The starting design is a 72-residue minibinder that lays two helices against a mostly helical surface of its target, an EthD family reductase from Mycobacteriales.

Starting design: GEEELRKAIPLYRQAAGIVLKLMERNREDAENGEVTPEEARAKYEALRQQMADVMEGYREDRDAIMEEMARQ

Target: MFKAIALLTRRADLTREQFIEYYETRHAPLITSLLPPFREYRRNFLEHDDRLAGPDAPAADFDVVSEFVFDDRAGYEAMLAAYAVPDTARRIAADEENFVDRTRTRMYVVETRSTDTGA

Here is the predicted structure of the unmutated complex.
Amino acid sequence: MFKAIALLTRRADLTREQFIEYYETRHAPLITSLLPPFREYRRNFLEHDDRLAGPDAPAADFDVVSEFVFDDRAGYEAMLAAYAVPDTARRIAADEENFVDRTRTRMYVVETRSTDTGA
Amino acid sequence: GEEELRKAIPLYRQAAGIVLKLMERNREDAENGEVTPEEARAKYEALRQQMADVMEGYREDRDAIMEEMARQ
Repeated sequence: MFKAIALLTRRADLTREQFIEYYETRHAPLITSLLPPFREYRRNFLEHDDRLAGPDAPAADFDVVSEFVFDDRAGYEAMLAAYAVPDTARRIAADEENFVDRTRTRMYVVETRSTDTGA
Repeated sequence: GEEELRKAIPLYRQAAGIVLKLMERNREDAENGEVTPEEARAKYEALRQQMADVMEGYREDRDAIMEEMARQ
């Protein structure tokens, strides 16, 4: 299993509900139509008003953690190669301008560790 | 116009950066024995061609935008 995450920030002129609706009805379908299939594609929208934080922790500067799961590193690299096609990148970027503050977008490969607690 | 060119440059820069990263990864895989020399060569040639396509796409867009600007 190989995972990457993206941290996206909504445009300042959108509500959380407008951001979620656009992402789910427009952007996520576009992503899945343009890129090779993911093993899993999850969008985790933060509930900013329902957080547990240290007393001086700053507010999050992103609104969603999107997860992209692949069978292996080769799957992730195939996705990167597909995204590197300029026409594909242009279409994705143009769609993001409708709902994302692209100056804050960050994407990371992550090393996932898990513990089974019997829940 | 100029705004179209301004938006195009970061797009092509990002695409090229991704291809360079994949080339670096392929080189590391070959050095670490993760791929055979034949596999590494085939991947390099494919990535080199992709880089050429990215650069050609940039030149074509730039030239088209510049030509449109000259007519205005």

All structures and binding effects here are computed, not measured. Residues named below belong to the binder if numbered up to 72, and to the target from 73 onward.

Helix 1 rests L11, Y12, Q14, A15, I18 and L22 along the target from E77 to R90, while R25 and D29 pair with E77 and R73. Helix 2 adds Q50, V54 and D61. This design is the first running best, and each mutant is built from and compared with the running best.

## Mutant 1

L11 packs against the target's A89 and R90, and L22 against E77, L80 and A81. What do L11→M and L22→M do?

Prediction: The pair is predicted to be severely damaging, leaving no reliable bound arrangement. Flexible methionine may fit these patches less well than branched leucine, though either substitution could be responsible.

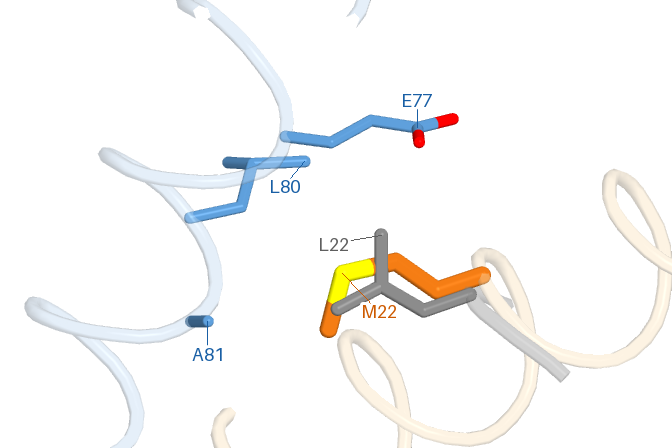
L22→M beside E77, L80 and A81, with the old side chain gray, the new one orange and target residues blue. The close-ups each come from a single predicted structure, whose polar contacts are dashed; a bond that most other predictions lack is treated as absent in the text.

## Mutant 2

L11 lies on A89 and R90, and D61 forms a salt bridge with R90. How do L11→Q and D61→E fare?

Prediction: They are expected to be damaging. E61 keeps the bridge, but Q11 only grazes R90 and A93, suggesting that lost nonpolar packing is the cost.

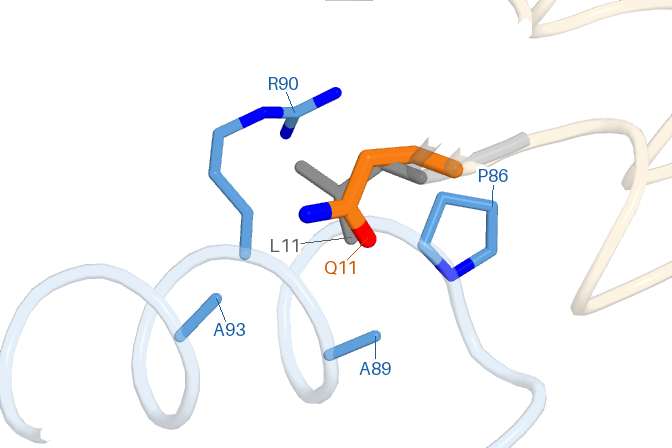
L11→Q with target P86, A89, R90 and A93.

## Mutant 3

Q50 hydrogen-bonds to the backbone of A81, while L11 covers A89 and R90. What follows from L11→N and Q50→F?

Prediction: A severely damaging effect is predicted, with no convincing complex. Asparagine may be too short and polar to replace leucine, and phenylalanine's ring cannot make glutamine's hydrogen bond.

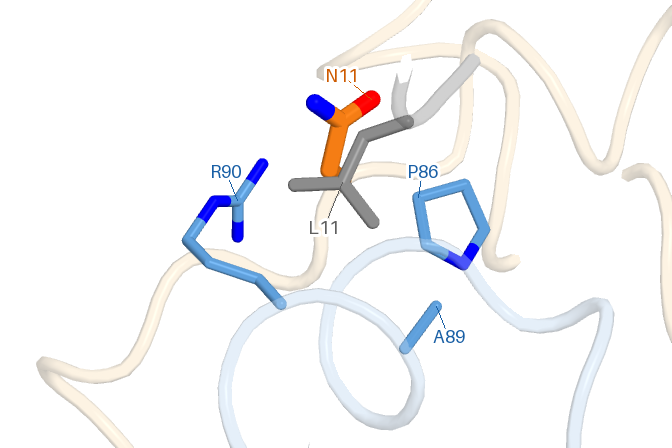
L11→N overlaid on the earlier pose, near target P86, A89 and R90.

## Mutant 4

Neither A8 in helix 1 nor G57 in helix 2 steadily touches the target. Do A8→V and G57→A matter?

Prediction: Together they are predicted to be advantageous, giving a new running best. A57 packs against P86 and K7 against E97, while V8 makes no steady contact. Alanine probably helps by adding a methyl group and steadying the helix, but valine may also contribute.

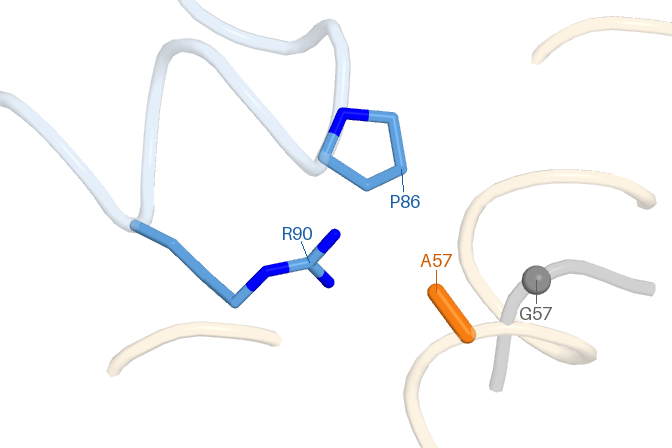
G57→A with target P86 and R90.

## Mutant 5

V54 rests on P86, and D61 pairs with R90. What about V54→H and D61→Y?

Prediction: This mutant is computed to be strongly damaging. H54 touches P86 and hydrogen-bonds to the A84 backbone, but Y61 has no steady partner, K7 loses E97, and L11 shifts from A89 to A93. Two lost salt bridges plausibly outweigh the gains.

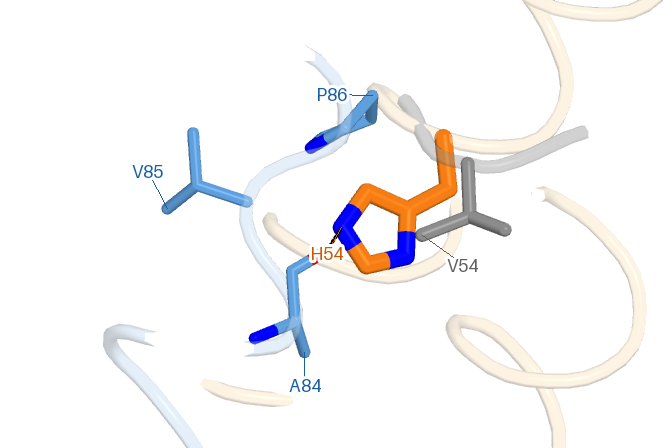
V54→H with target A84, V85 and P86.

## Mutant 6

A15 sits against A84, and K43 in helix 2 bridges to E77. What do A15→K and K43→Y bring?

Prediction: They are predicted to be severely damaging, and the binder's placement becomes uncertain. Lysine may bury a charge in a nonpolar patch, while tyrosine cannot keep the salt bridge.

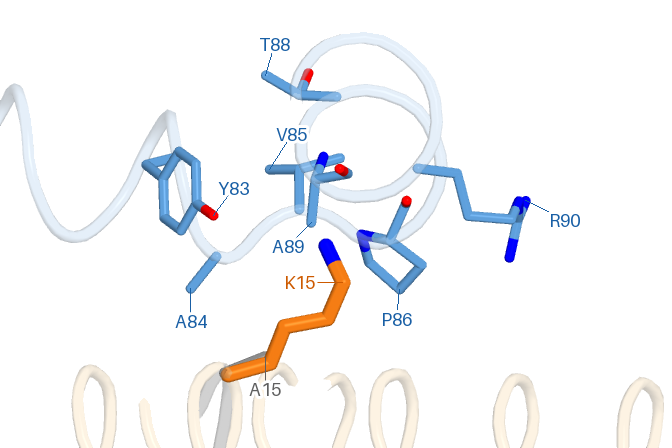
A15→K overlaid on the earlier pose, near target Y83, A84 and A89.

## Mutant 7

A15 touches A84, and L22 touches E77, L80 and A81. How does the interface take A15→L and L22→F?

Prediction: The pair is predicted to be tolerated, scoring about level, so the running best stays. L15 reaches Y83 and A89, and F22 keeps leucine's partners. Both sites appear to have room for larger nonpolar groups.

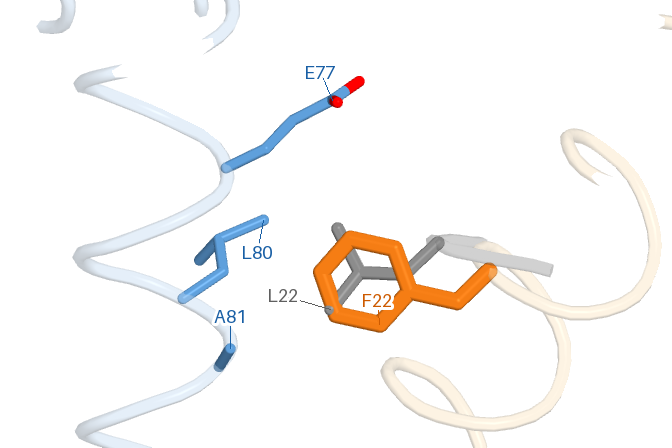
L22→F with target E77, L80 and A81.

## Mutant 8

K7 forms a salt bridge with E97, and Q50 bonds to the A81 backbone. What results from K7→M and Q50→V?

Prediction: They are expected to be tolerated, without gain, and are not kept. M7 merely brushes E97, and D61 loses its bridge. New packing of V50 on A84 and V85 and of D53 on P86, plus an R25–E77 bridge, may compensate.

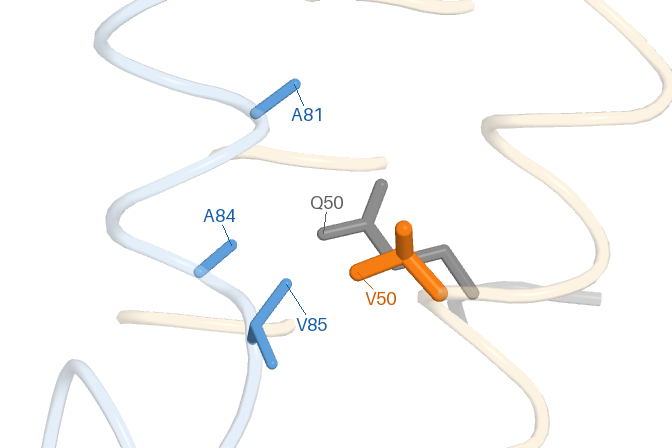
Q50→V with target A81, A84 and V85.

## Mutant 9

L22 covers E77, L80 and A81, while R25 lies against R73 and E77. What do L22→R and R25→D do?

Prediction: The computed effect is severely damaging, with no dependable pose. Although the new charges look complementary to E77 and R73, arginine probably suits the nonpolar L80 and A81 poorly.

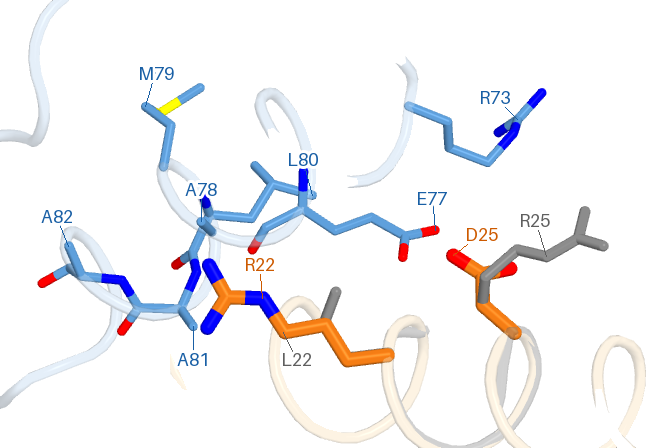
L22→R and R25→D overlaid on the earlier pose, near target R73, E77, L80 and A81.

## Mutant 10

V19 grazes A84, and R25 touches both E77 and the like-charged R73. How do V19→A and R25→Q fare?

Prediction: They are predicted to be advantageous, and both carry forward. Q25 packs against R73, A19 has no steady contact, and Y12 gains packing on R90. Neutral glutamine likely relieves repulsion between the arginines.

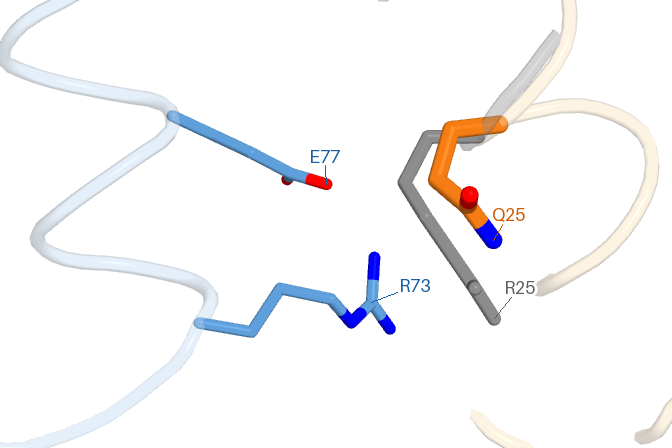
R25→Q with target R73 and E77.

## Mutant 11

A15 contacts A84, whereas M55 in helix 2 has no steady target partner. What about A15→L with M55→F?

Prediction: This combination is expected to be severely damaging, and no reliable complex emerges. Since L15 is tolerated in mutant 7, suspicion falls on F55, which may disturb the binder's own packing.

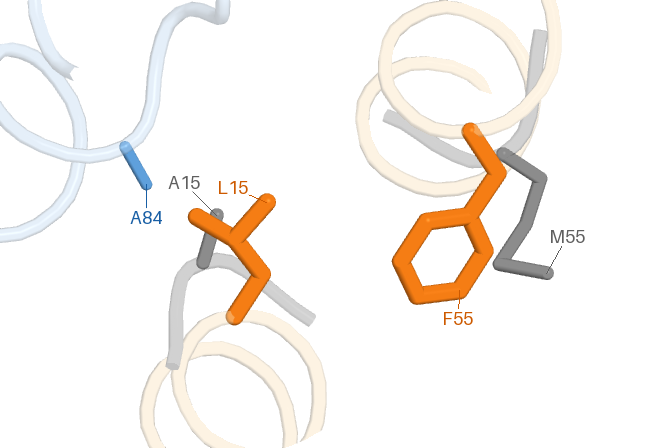
M55→F and A15→L overlaid on the earlier pose, near target A84.

## Mutant 12

Y12 lies on P86 and R90 and hydrogen-bonds to the latter; A15 meets A84. What follows from Y12→L and A15→T?

Prediction: A strongly damaging effect is predicted, leaving the pose unresolved. Leucine lacks tyrosine's ring and hydroxyl, and β-branched threonine suits helices poorly, so either could be the cause.

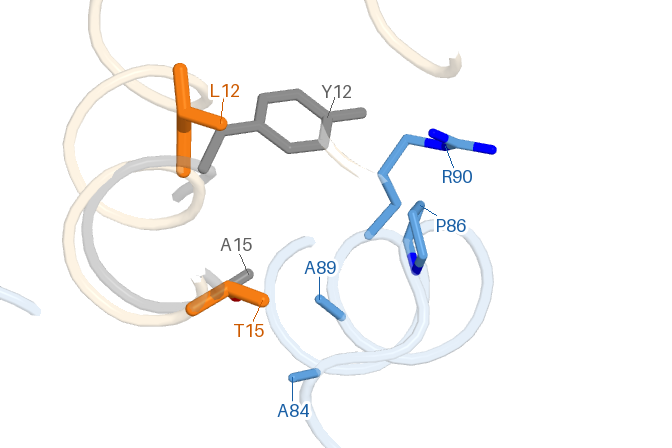
Y12→L and A15→T overlaid on the earlier pose, near target A84, P86, A89 and R90.

## Mutant 13

E2 makes no steady target contact, and Q25 rests against R73. What do E2→L and Q25→R do?

Prediction: The pair is computed to be damaging. L2 finds no partner, and R25 bridges to E77 but again places positive charge near R73. This supports the repulsion inferred in mutant 10.

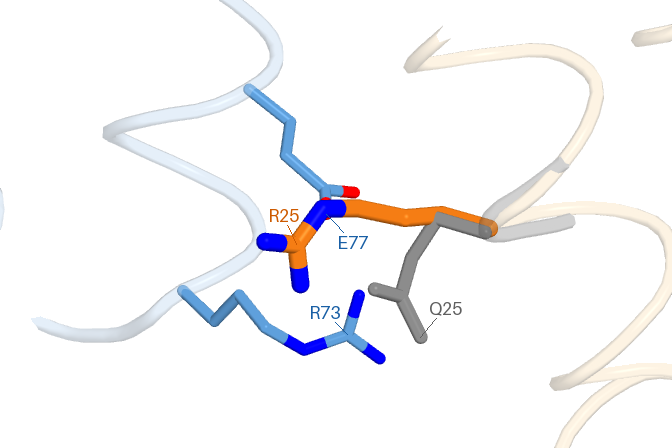
Q25→R with target R73 and E77.

## Mutant 14

Q50 bonds to the A81 backbone, and D61 pairs with R90. How do Q50→V and D61→Y combine?

Prediction: They are predicted to be severely damaging, with no trustworthy placement. V50 is tolerated in mutant 8, whereas Y61 also appears in mutant 5, making tyrosine the likelier cause.

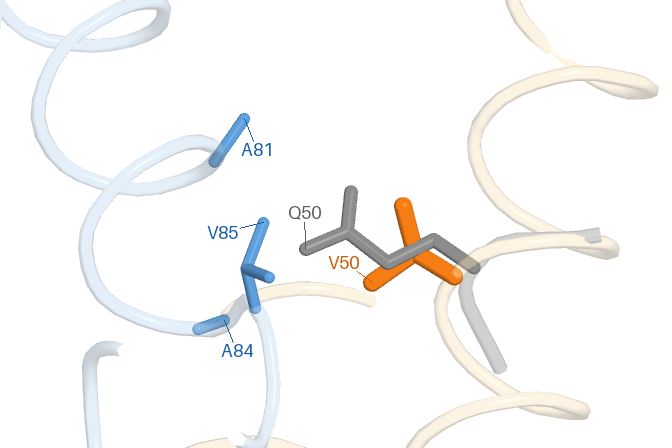
Q50→V overlaid on the earlier pose, near target A81, A84 and V85.

## Mutant 15

Neither V8 nor helix 2's R48 steadily contacts the target. Do V8→A and R48→K matter?

Prediction: These modest substitutions are predicted to be severely damaging, leaving no clear bound pose. Contacts do not explain this, though with mutant 4 it hints that V8 supports the fold.

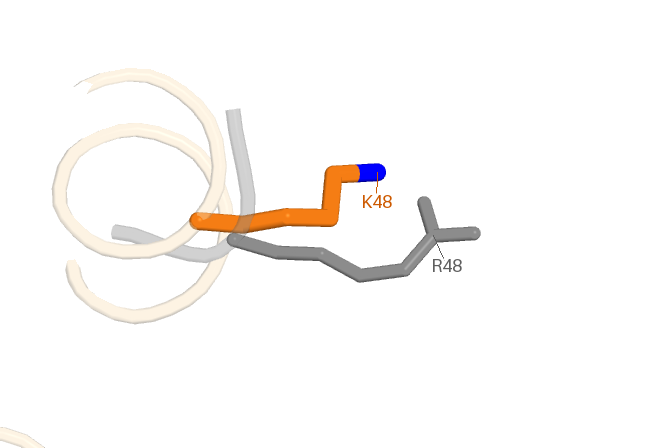
R48→K overlaid on the earlier pose, with no target residue close enough to draw.

## Mutant 16

A15 touches A84, while Y44 in helix 2 has no steady target contact. What results from A15→L and Y44→E?

Prediction: The expected effect is advantageous, and this becomes the running best. L15 spans Y83, A84 and A89, although L11 loses packing on A89 and Y12 on R90. Fuller nonpolar coverage probably helps, but L15's mixed results leave room for a role for E44, despite its lack of contacts.

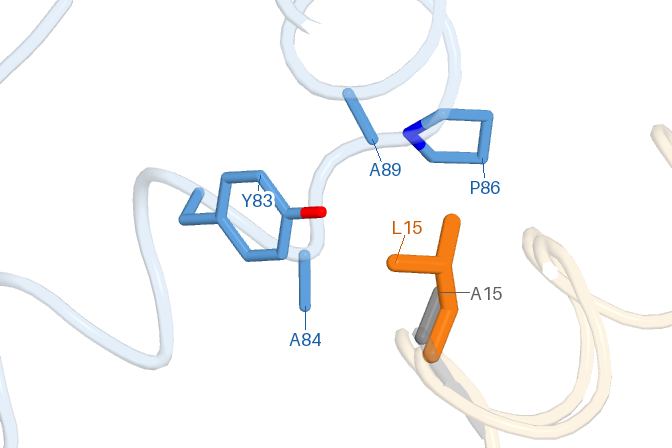
A15→L with target Y83, A84, P86 and A89.

## Mutant 17

P10 and A19 sit in helix 1 without steady target contacts. What about P10→A and A19→V?

Prediction: The pair is predicted to be advantageous and is kept. V19 brushes A84, I18 loses that contact, and Y12 gains packing on P86. A10 has no steady partner, so removing proline plausibly helps by regularizing the helix.

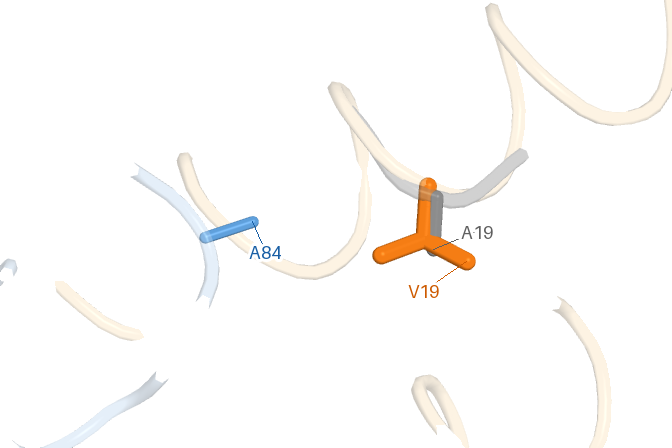
A19→V with target A84.

## Mutant 18

K7 pairs with E97, and L11 packs against A89 and R90. How do K7→R and L11→S fare?

Prediction: They are computed to be damaging. Neither new residue holds a contact, Q14 loses Y83 and L15 loses A84, despite some new packing elsewhere. Small, polar serine may loosen this end of helix 1.

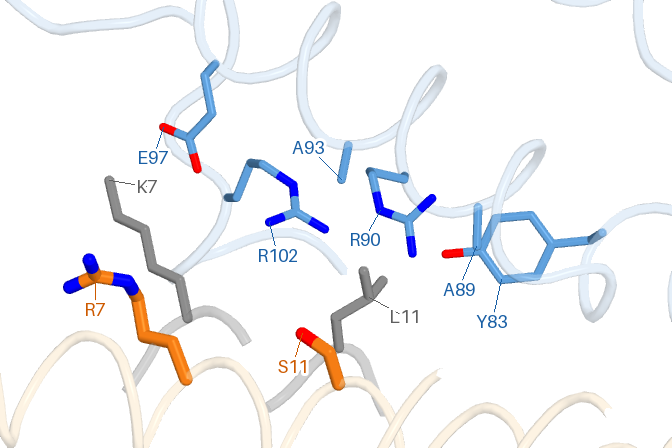
L11→S and K7→R with target Y83, A89, R90 and E97.

## Mutant 19

Q14 packs against and hydrogen-bonds to Y83; L15 covers Y83, A84 and A89. What do Q14→R and L15→N do?

Prediction: A damaging effect is expected. R14 keeps the Y83 contacts but approaches the positive R102. N15 bonds to the A84 backbone but gives up Y83 and A89. Repulsion and reduced packing may both contribute.

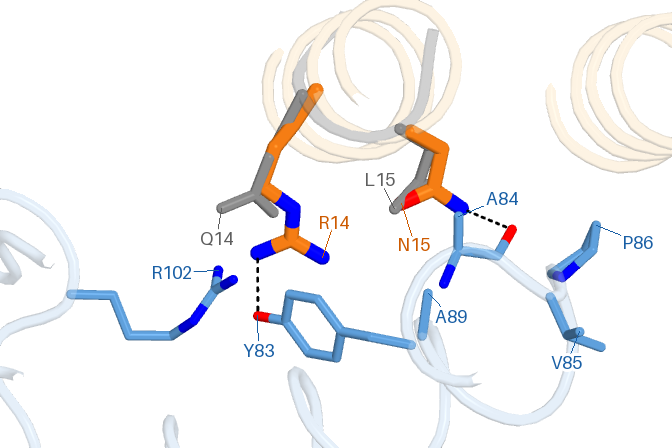
L15→N and Q14→R with target Y83, A84, A89 and R102.

## What the target wants

The best design overall is mutant 17, predicted to be far better than the start. It carries A8→V, P10→A, A15→L, R25→Q, Y44→E and G57→A.

Final design: GEEELRKVIALYRQLAGIVLKLMEQNREDAENGEVTPEEARAKEEALRQQMADVMEAYREDRDAIMEEMARQ

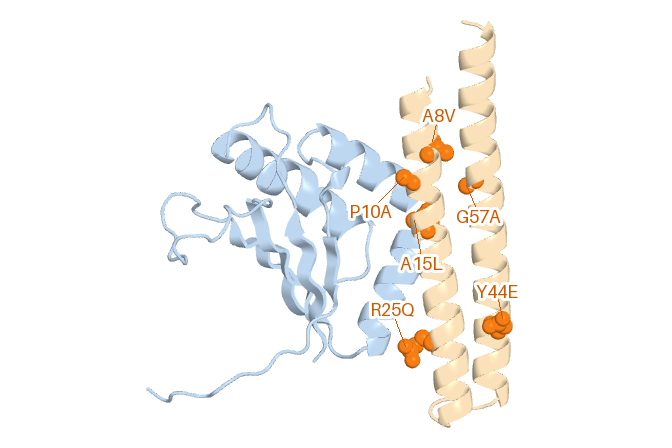
The final complex, with the target pale blue, the binder pale orange and side chains that differ from the start as orange spheres.

The predictions favor a nonpolar stripe on helix 1: L11 on A89 and R90, L15 across Y83, A84 and A89, I18 on L80 and Y83, and L22 on L80 and A81. Y12 and the small A57 meet P86, while Y12, Q14 and Q50 hydrogen-bond to R90, Y83 and the A81 backbone, respectively.

Around this core they favor complementary charges, with K7 against E97, K43 against E77, D61 against R90, and D29 and E34 against R73, alongside neutral Q25. V8, A10 and M55 may support the fold.

Because substitutions come in pairs, individual preferences remain inferences. Still, the predictions argue against polar side chains at 11, 15 and 22, positive charge at 14 and 25 beside the target's arginines, aromatic rings at 55 and 61, and proline within helix 1.